# A nanobody against a FeoA family protein

The target, a FeoA family protein from Sporomusaceae: MNKPLSQLVPGQAGKVSKITGNSAIQRRMVNMGLAVGTKVEVQKYAPLGDPIEIKLKGFNLSLRKAEAALIVADIAADTDNRRAG

The starting nanobody (VHH): QVQLQESGGGLVQPGGSLRLSCAASGSNFALSLVGWYRQAPGKQREPVAISLASGKGLYAEPVKGRFTISRDNAQNKVYLQMNSLKPEDTAVYYCWLEDVGTLTESWGQGTQVTVSS

The two are predicted to dock like this:
């Protein structure tokens, strides 16, 4: 299942499957470490729902909700299973 | 093939400072995440700091405010300035790099940091 990061709840994890937007936006997201294939986990939302804190490579990174909306992740329902796609 | 070589480790008293360096070769350094992880005896390797390709630094909570990561894309080097060192910072510090296009990780051999009176 593919969802924008902005639609994940805290504790949900996924693998970046797509970055939407023009080439400048895509380069910016990649430079922040959010390339296609990267594992991410949503940690928490700030009290007003923006920004969103995610876990990346063992570190916390804050994203604006509008930024997180551009990053589509494939949600692993069971990370212990190895499934064909 | 990416190779990473750390330097700058050593023995220092509590409250002291050290600066770690890591030289990278064979990498697309400017388009890589680069950083530092550490492993103390009997513990799992844990994150310390990384520099995003944008140049933004991210830090683990135990080191925030004391450690500063920086990168030099012209020389293919990443640095970790470690201030206000504590005995709990004692560990082998590993340089880490990930090419963001291929997601290929590389690790250095490690440099020992010992904080002891």

Residues are numbered sequentially along each chain, without an antibody numbering scheme. All structures and outcomes here were computed, and none was measured.

The site comprised two stretches of the target. One ran from helical V30, N31 and M32 through a loop beginning at G33 to strand residues G37 and T38. The other ran from L56 to L61, with K57 and G58 in a loop between strands.

In the starting binder, CDR2 lay against target N31, M32, F59 and L61. Framework residues Y37 and P47 also met target F59, and Y37 hydrogen-bonded to the backbone of target K57. Binder L33 and W96 packed against that lysine while E98 formed a salt bridge with it. CDR3 also reached target V30 and G37.

## Step 1: A to P at position 53, V to T at position 100

These mutations rendered the binder more potent in the prediction, and the variant became the current lead. In CDR2, P53 still rested on target N31 but lacked alanine's backbone hydrogen bond to it. In CDR3, the more polar T100 only grazed target V30 and A35, where valine had packed against V30. Binder L33 also lost contact with target G33. These losses do not explain the gain, though proline may have usefully stiffened its loop.

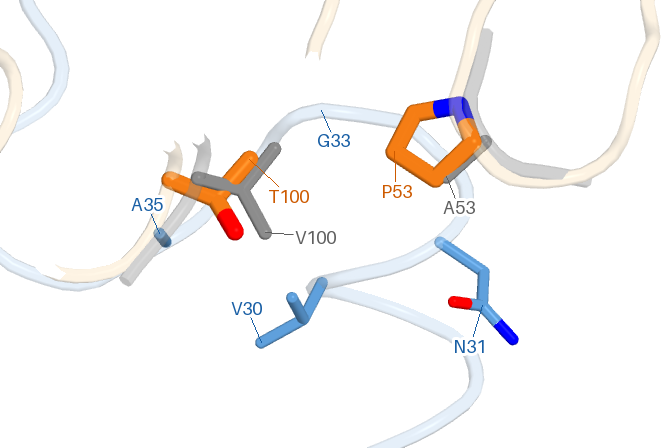
A to P at position 53 and V to T at position 100 near target V30, N31, G33 and A35, with old side chains gray, new ones orange and target residues blue. Only one of the repeated predictions is pictured each time, with dashes for its possible hydrogen bonds; the discussion ignores those that don't recur across predictions.

## Step 2: K to R at position 56, L to Y at position 103

In this mutant, predicted binding was greatly diminished. Binder K56 had only brushed target L61, while L103 had packed against target G37. The variant could not be placed reliably on the target. Arginine preserved the charge, whereas tyrosine added a rigid ring that may have fitted poorly against the glycine, but either could have been responsible.

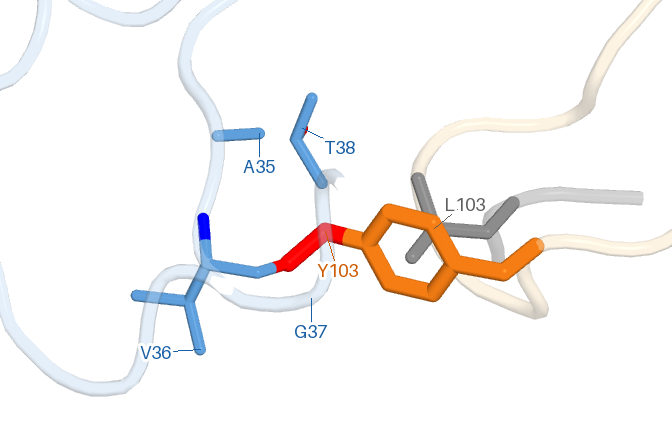
L to Y at position 103, with target A35, V36, G37 and T38.

## Step 3: Y to D at position 59, E to L at position 98

For this binder, the pair was predicted to hinder binding severely. Binder position 59 remained at the fringe of target F59. Uncharged L98 gave up the salt bridge to target K57, and binder L33 shifted from that lysine to target G33. Binder E105 formed a replacement bridge, so a nearby acid apparently was not enough to offset the two mutations.

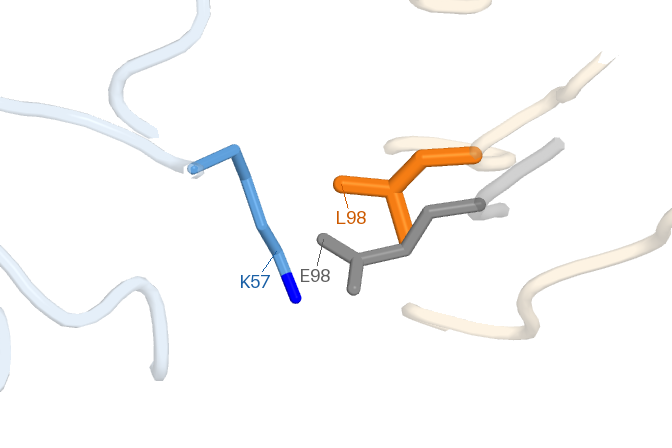
E to L at position 98, with target K57.

## Step 4: L to Y at position 58, W to Y at position 96

The two tyrosines made the binder less potent in the model. Binder Y58 kept leucine's contacts with target F59 and L61 and added N60, but Y96 scarcely reached target K57. Elsewhere, binder I50 and E105 engaged that lysine, and L52 met target L61. The added contacts may not have made up for tryptophan, whose broad ring suits a lysine's long side chain.

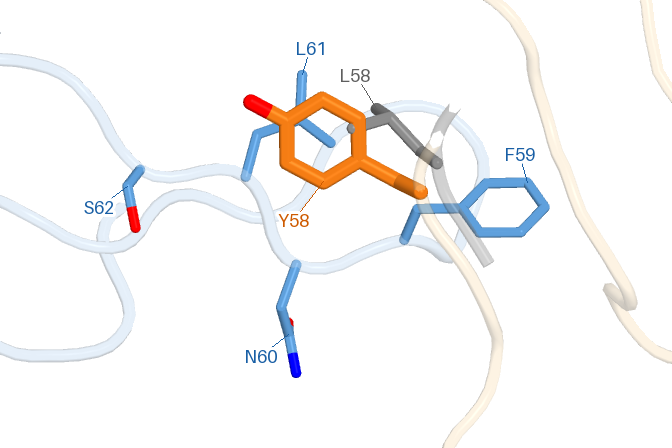
L to Y at position 58, with target F59, N60, L61 and S62.

## Step 5: T to V at position 100, L to G at position 103

Predicted binding was essentially preserved in this mutant, and the current lead stayed in place. Restored V100 packed against target V30, G33 and L34, a largely nonpolar patch at the helix end. Binder G103, having no side chain, lost leucine's contact with target G37. A gain and a loss may have cancelled, or both may have mattered little.

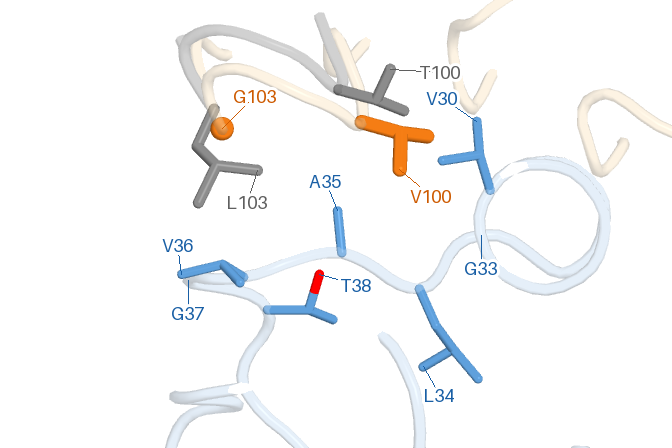
T to V at position 100 and L to G at position 103, with target V30 and G33 through T38.

## Step 6: L to I at position 52, S to M at position 54

These CDR2 mutations hindered computed binding severely, leaving no dependable pose. Binder L52 had packed against target M32, and S54 had lain against target N31, sharing a backbone hydrogen bond. Isoleucine branches closer to the backbone than leucine, and methionine is much longer than serine. Either could have disturbed the fit against the helix.

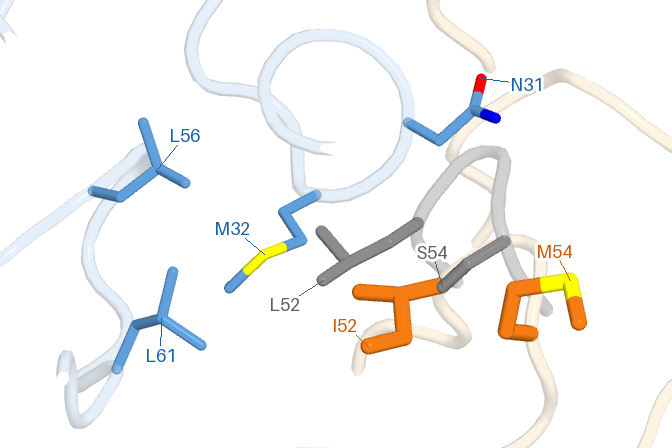
L to I at position 52 and S to M at position 54, with target N31, M32, L56 and L61.

## Step 7: L to G at position 33, L to D at position 52

Replacing both leucines rendered the binder far less potent by prediction, and its placement was uncertain. Glycine removed the CDR1 side chain that had lain against target K57. Aspartate put a charge where leucine had met the nonpolar target M32. Both plausibly cost hydrophobic packing.

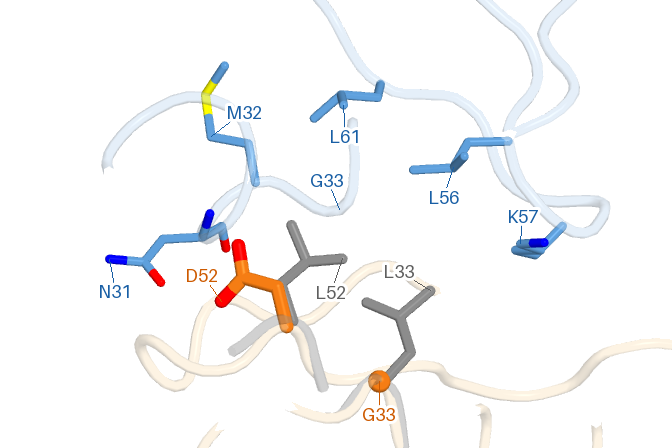
L to D at position 52 and L to G at position 33, laid onto the earlier design's pose, with target N31, M32, G33, L56, K57 and L61.

## Step 8: S to H at position 54, Y to W at position 59

This mutant's modelled binding was sharply diminished. Binder H54 still packed against target N31 and hydrogen-bonded to it, but serine's backbone-to-backbone bond was gone. Binder W59, like tyrosine, only skimmed target F59. A bulky ring at position 54 may have prevented the two main chains from pairing.

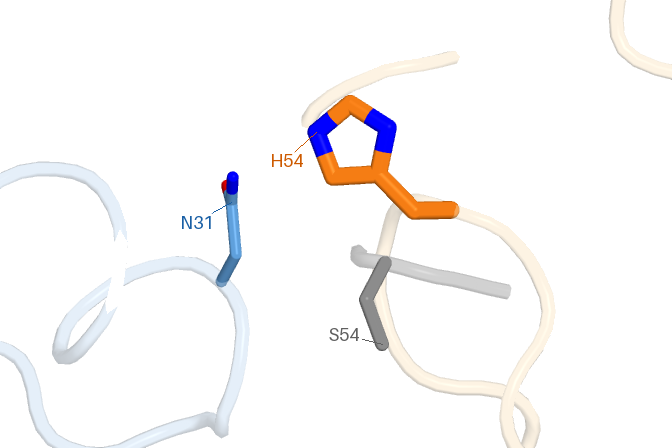
S to H at position 54, with target N31.

## Step 9: I to S at position 50, L to P at position 52

For this binder, the pair was expected to hinder binding greatly, and no reliable pose emerged. Binder I50 and L52 had supplied hydrophobic surfaces to target F59 and M32, respectively. Small, polar serine probably covered the phenyl ring poorly, while proline shortened the neighbouring side chain and may have distorted CDR2.

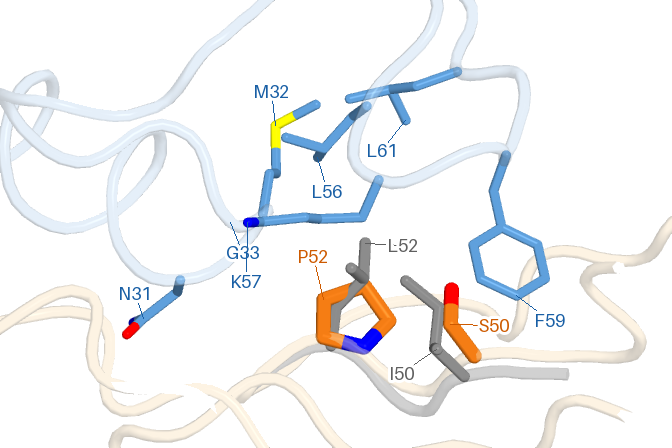
L to P at position 52 and I to S at position 50, with target N31, M32, G33, L56, K57, F59 and L61.

## Step 10: A to R at position 30, L to I at position 33

These CDR1 mutations rendered the binder more potent in the prediction, and both were carried forward in the current lead. Binder position 30 made no lasting target contact as either residue. Binder I33 lightly touched target G33 and K57, where leucine had packed against K57. The contacts offered no clear reason for the improvement.

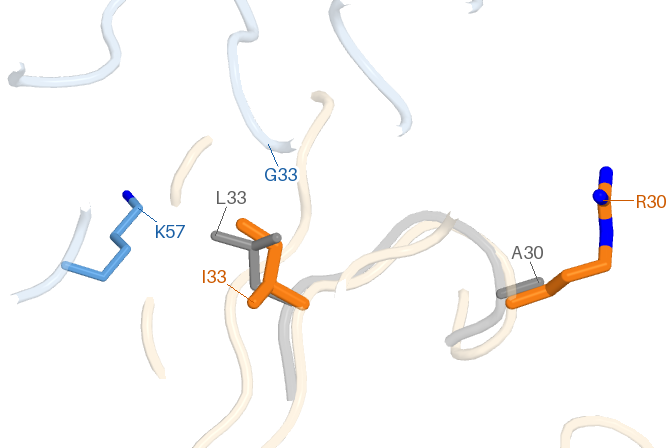
L to I at position 33 and A to R at position 30, with target G33 and K57.

## Step 11: L to R at position 52, L to M at position 58

Computed binding was greatly diminished in this mutant. Its contacts looked unchanged, with binder R52 against target M32 and binder M58 against target F59 and L61. Arginine, however, brought a charge to a nonpolar surface, and methionine was more flexible than leucine. Reaching the same partners apparently did not ensure an equally good fit.

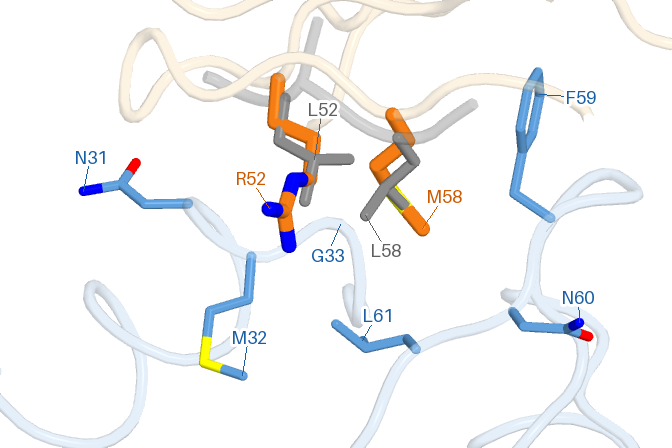
L to M at position 58 and L to R at position 52, with target N31, M32, G33, F59, N60 and L61.

## Step 12: P to L at position 53, Y to I at position 59

Together these mutations hindered predicted binding. Binder L53 kept the contact with target N31, regained the backbone hydrogen bond and also reached target V30. Binder I59 stayed marginal to target F59. The richer contacts did not explain the decline, which may have reflected the loss of proline's rigidity or of a structural role for tyrosine.

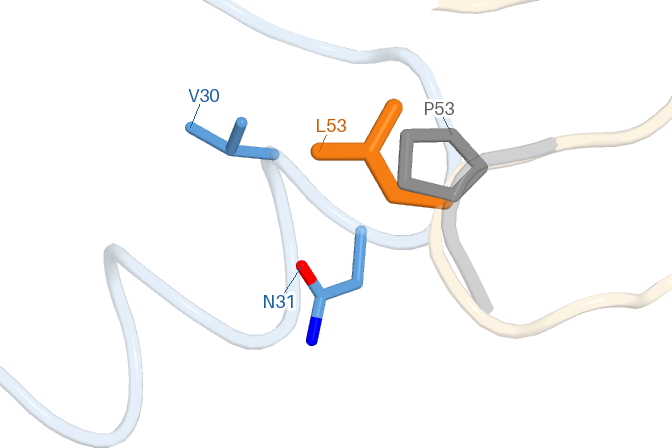
P to L at position 53, with target V30 and N31.

## Step 13: L to F at position 52, L to N at position 58

This pair left the binder far less potent in the model. Binder F52 extended beyond target M32 to G33, L56 and L61. Binder N58 stayed against target F59 and L61 and hydrogen-bonded to the backbone of target N60. Despite these additions, the ring may have crowded a space suited to leucine, and the amide was probably a poor partner for two hydrophobic residues.

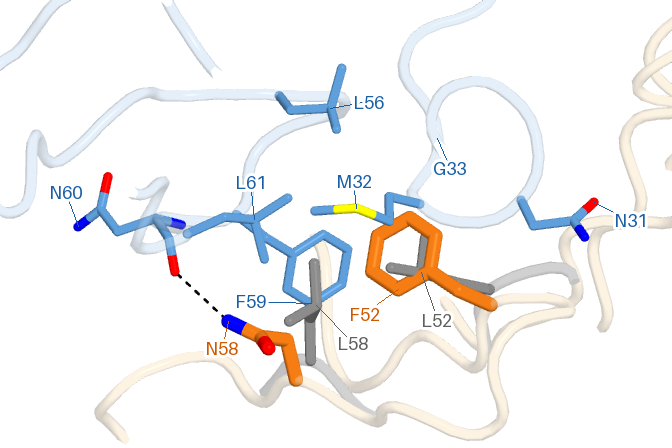
L to F at position 52 and L to N at position 58, with target N31, M32, G33, L56, F59, N60 and L61.

## Step 14: L to I at position 58, Y to L at position 59

In this mutant, predicted binding was diminished. Binder I58 held target F59 but lost target L61, while binder L59 remained peripheral. Leucine's shape may have spanned the two target side chains better, although Y59 had also been replaced, as in three earlier unfavorable pairs.

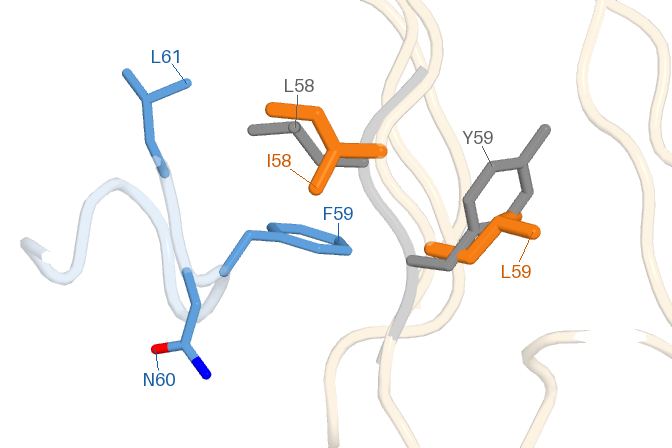
L to I at position 58 and Y to L at position 59, with target F59, N60 and L61.

## Step 15: P to A at position 53, S to A at position 54

For this binder, the two alanines were predicted to hinder binding. Both packed against target N31 and made backbone hydrogen bonds to it, one of which proline had lacked. The contacts thus gave no explanation, but losing proline's constraint or serine's hydroxyl could have loosened the turn.

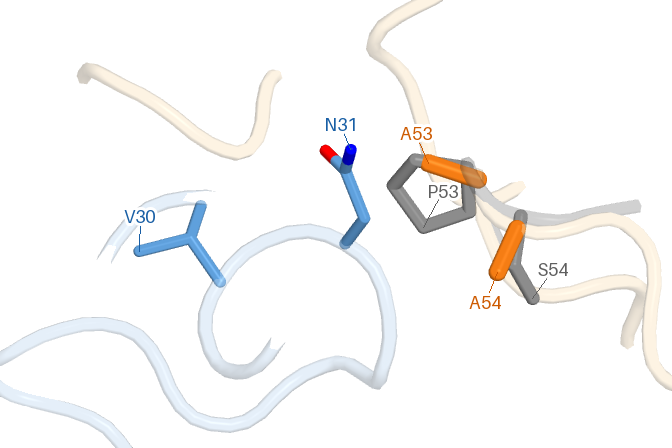
P to A at position 53 and S to A at position 54, with target V30 and N31.

## Step 16: T to V at position 100, G to L at position 101

These CDR3 mutations rendered the binder more potent by prediction, and the variant became the current lead. Binder T100 had by then settled against target V30, and valine extended that contact to target G33. Binder L101 also packed against target V30, where glycine had made no steady contact, and binder I33 closed onto target G33. Fuller nonpolar coverage of the helix end plausibly accounted for the gain.

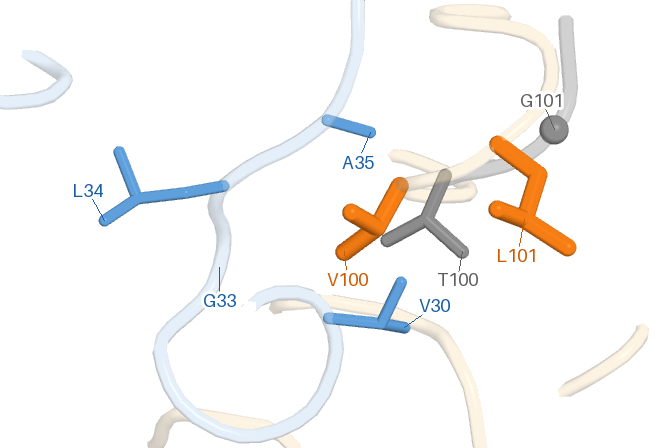
T to V at position 100 and G to L at position 101, with target V30, G33, L34 and A35.

## The resulting design

The best design overall came from step 16: QVQLQESGGGLVQPGGSLRLSCAASGSNFRLSIVGWYRQAPGKQREPVAISLPSGKGLYAEPVKGRFTISRDNAQNKVYLQMNSLKPEDTAVYYCWLEDVLTLTESWGQGTQVTVSS

It differed from the start by R30, I33, P53 and L101, with position 100 back at valine. Its predicted binding was far better than the starting nanobody's, and its interface was modelled with confidence.

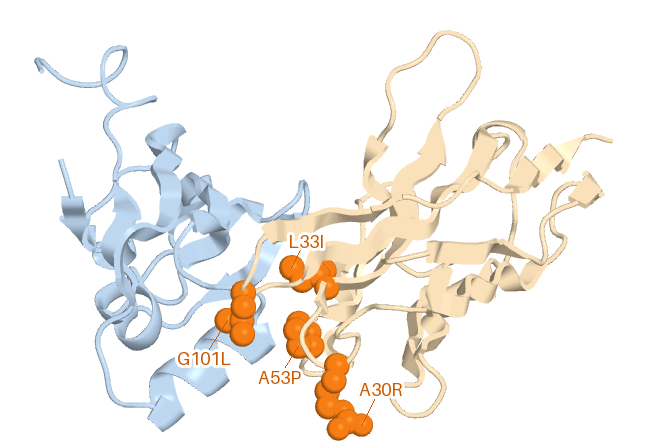
The final complex, with the target pale blue, the binder pale orange and side chains that differ from the start as orange spheres.

## What this target wants from a binder

Because mutations came in pairs, preferences at single positions remain inferences. The predictions favor an aliphatic CDR2 face, with binder I50 against target F59, L52 against target M32, and L58 spanning target F59 and L61. Every variant that replaced L52 fared far worse. Beside target N31, they favor binder P53 followed by a small serine that pairs with the target backbone.

Around target K57, the favored arrangement combined binder I33, the broad ring of W96 and the negative charge of E98. Binder Y37 and P47 supported the neighbouring target loop and F59, but were never varied. The predictions also favor hydrophobic V100 and L101 over target V30, with L103 at target G37 apparently less essential.

They disfavor charge, proline or altered shape at binder position 52, bulk at 54, and replacing L58, Y59, W96 or E98. Extra contacts and hydrogen bonds often accompanied weaker predicted binding, so they were a poor guide unless the existing fit was preserved.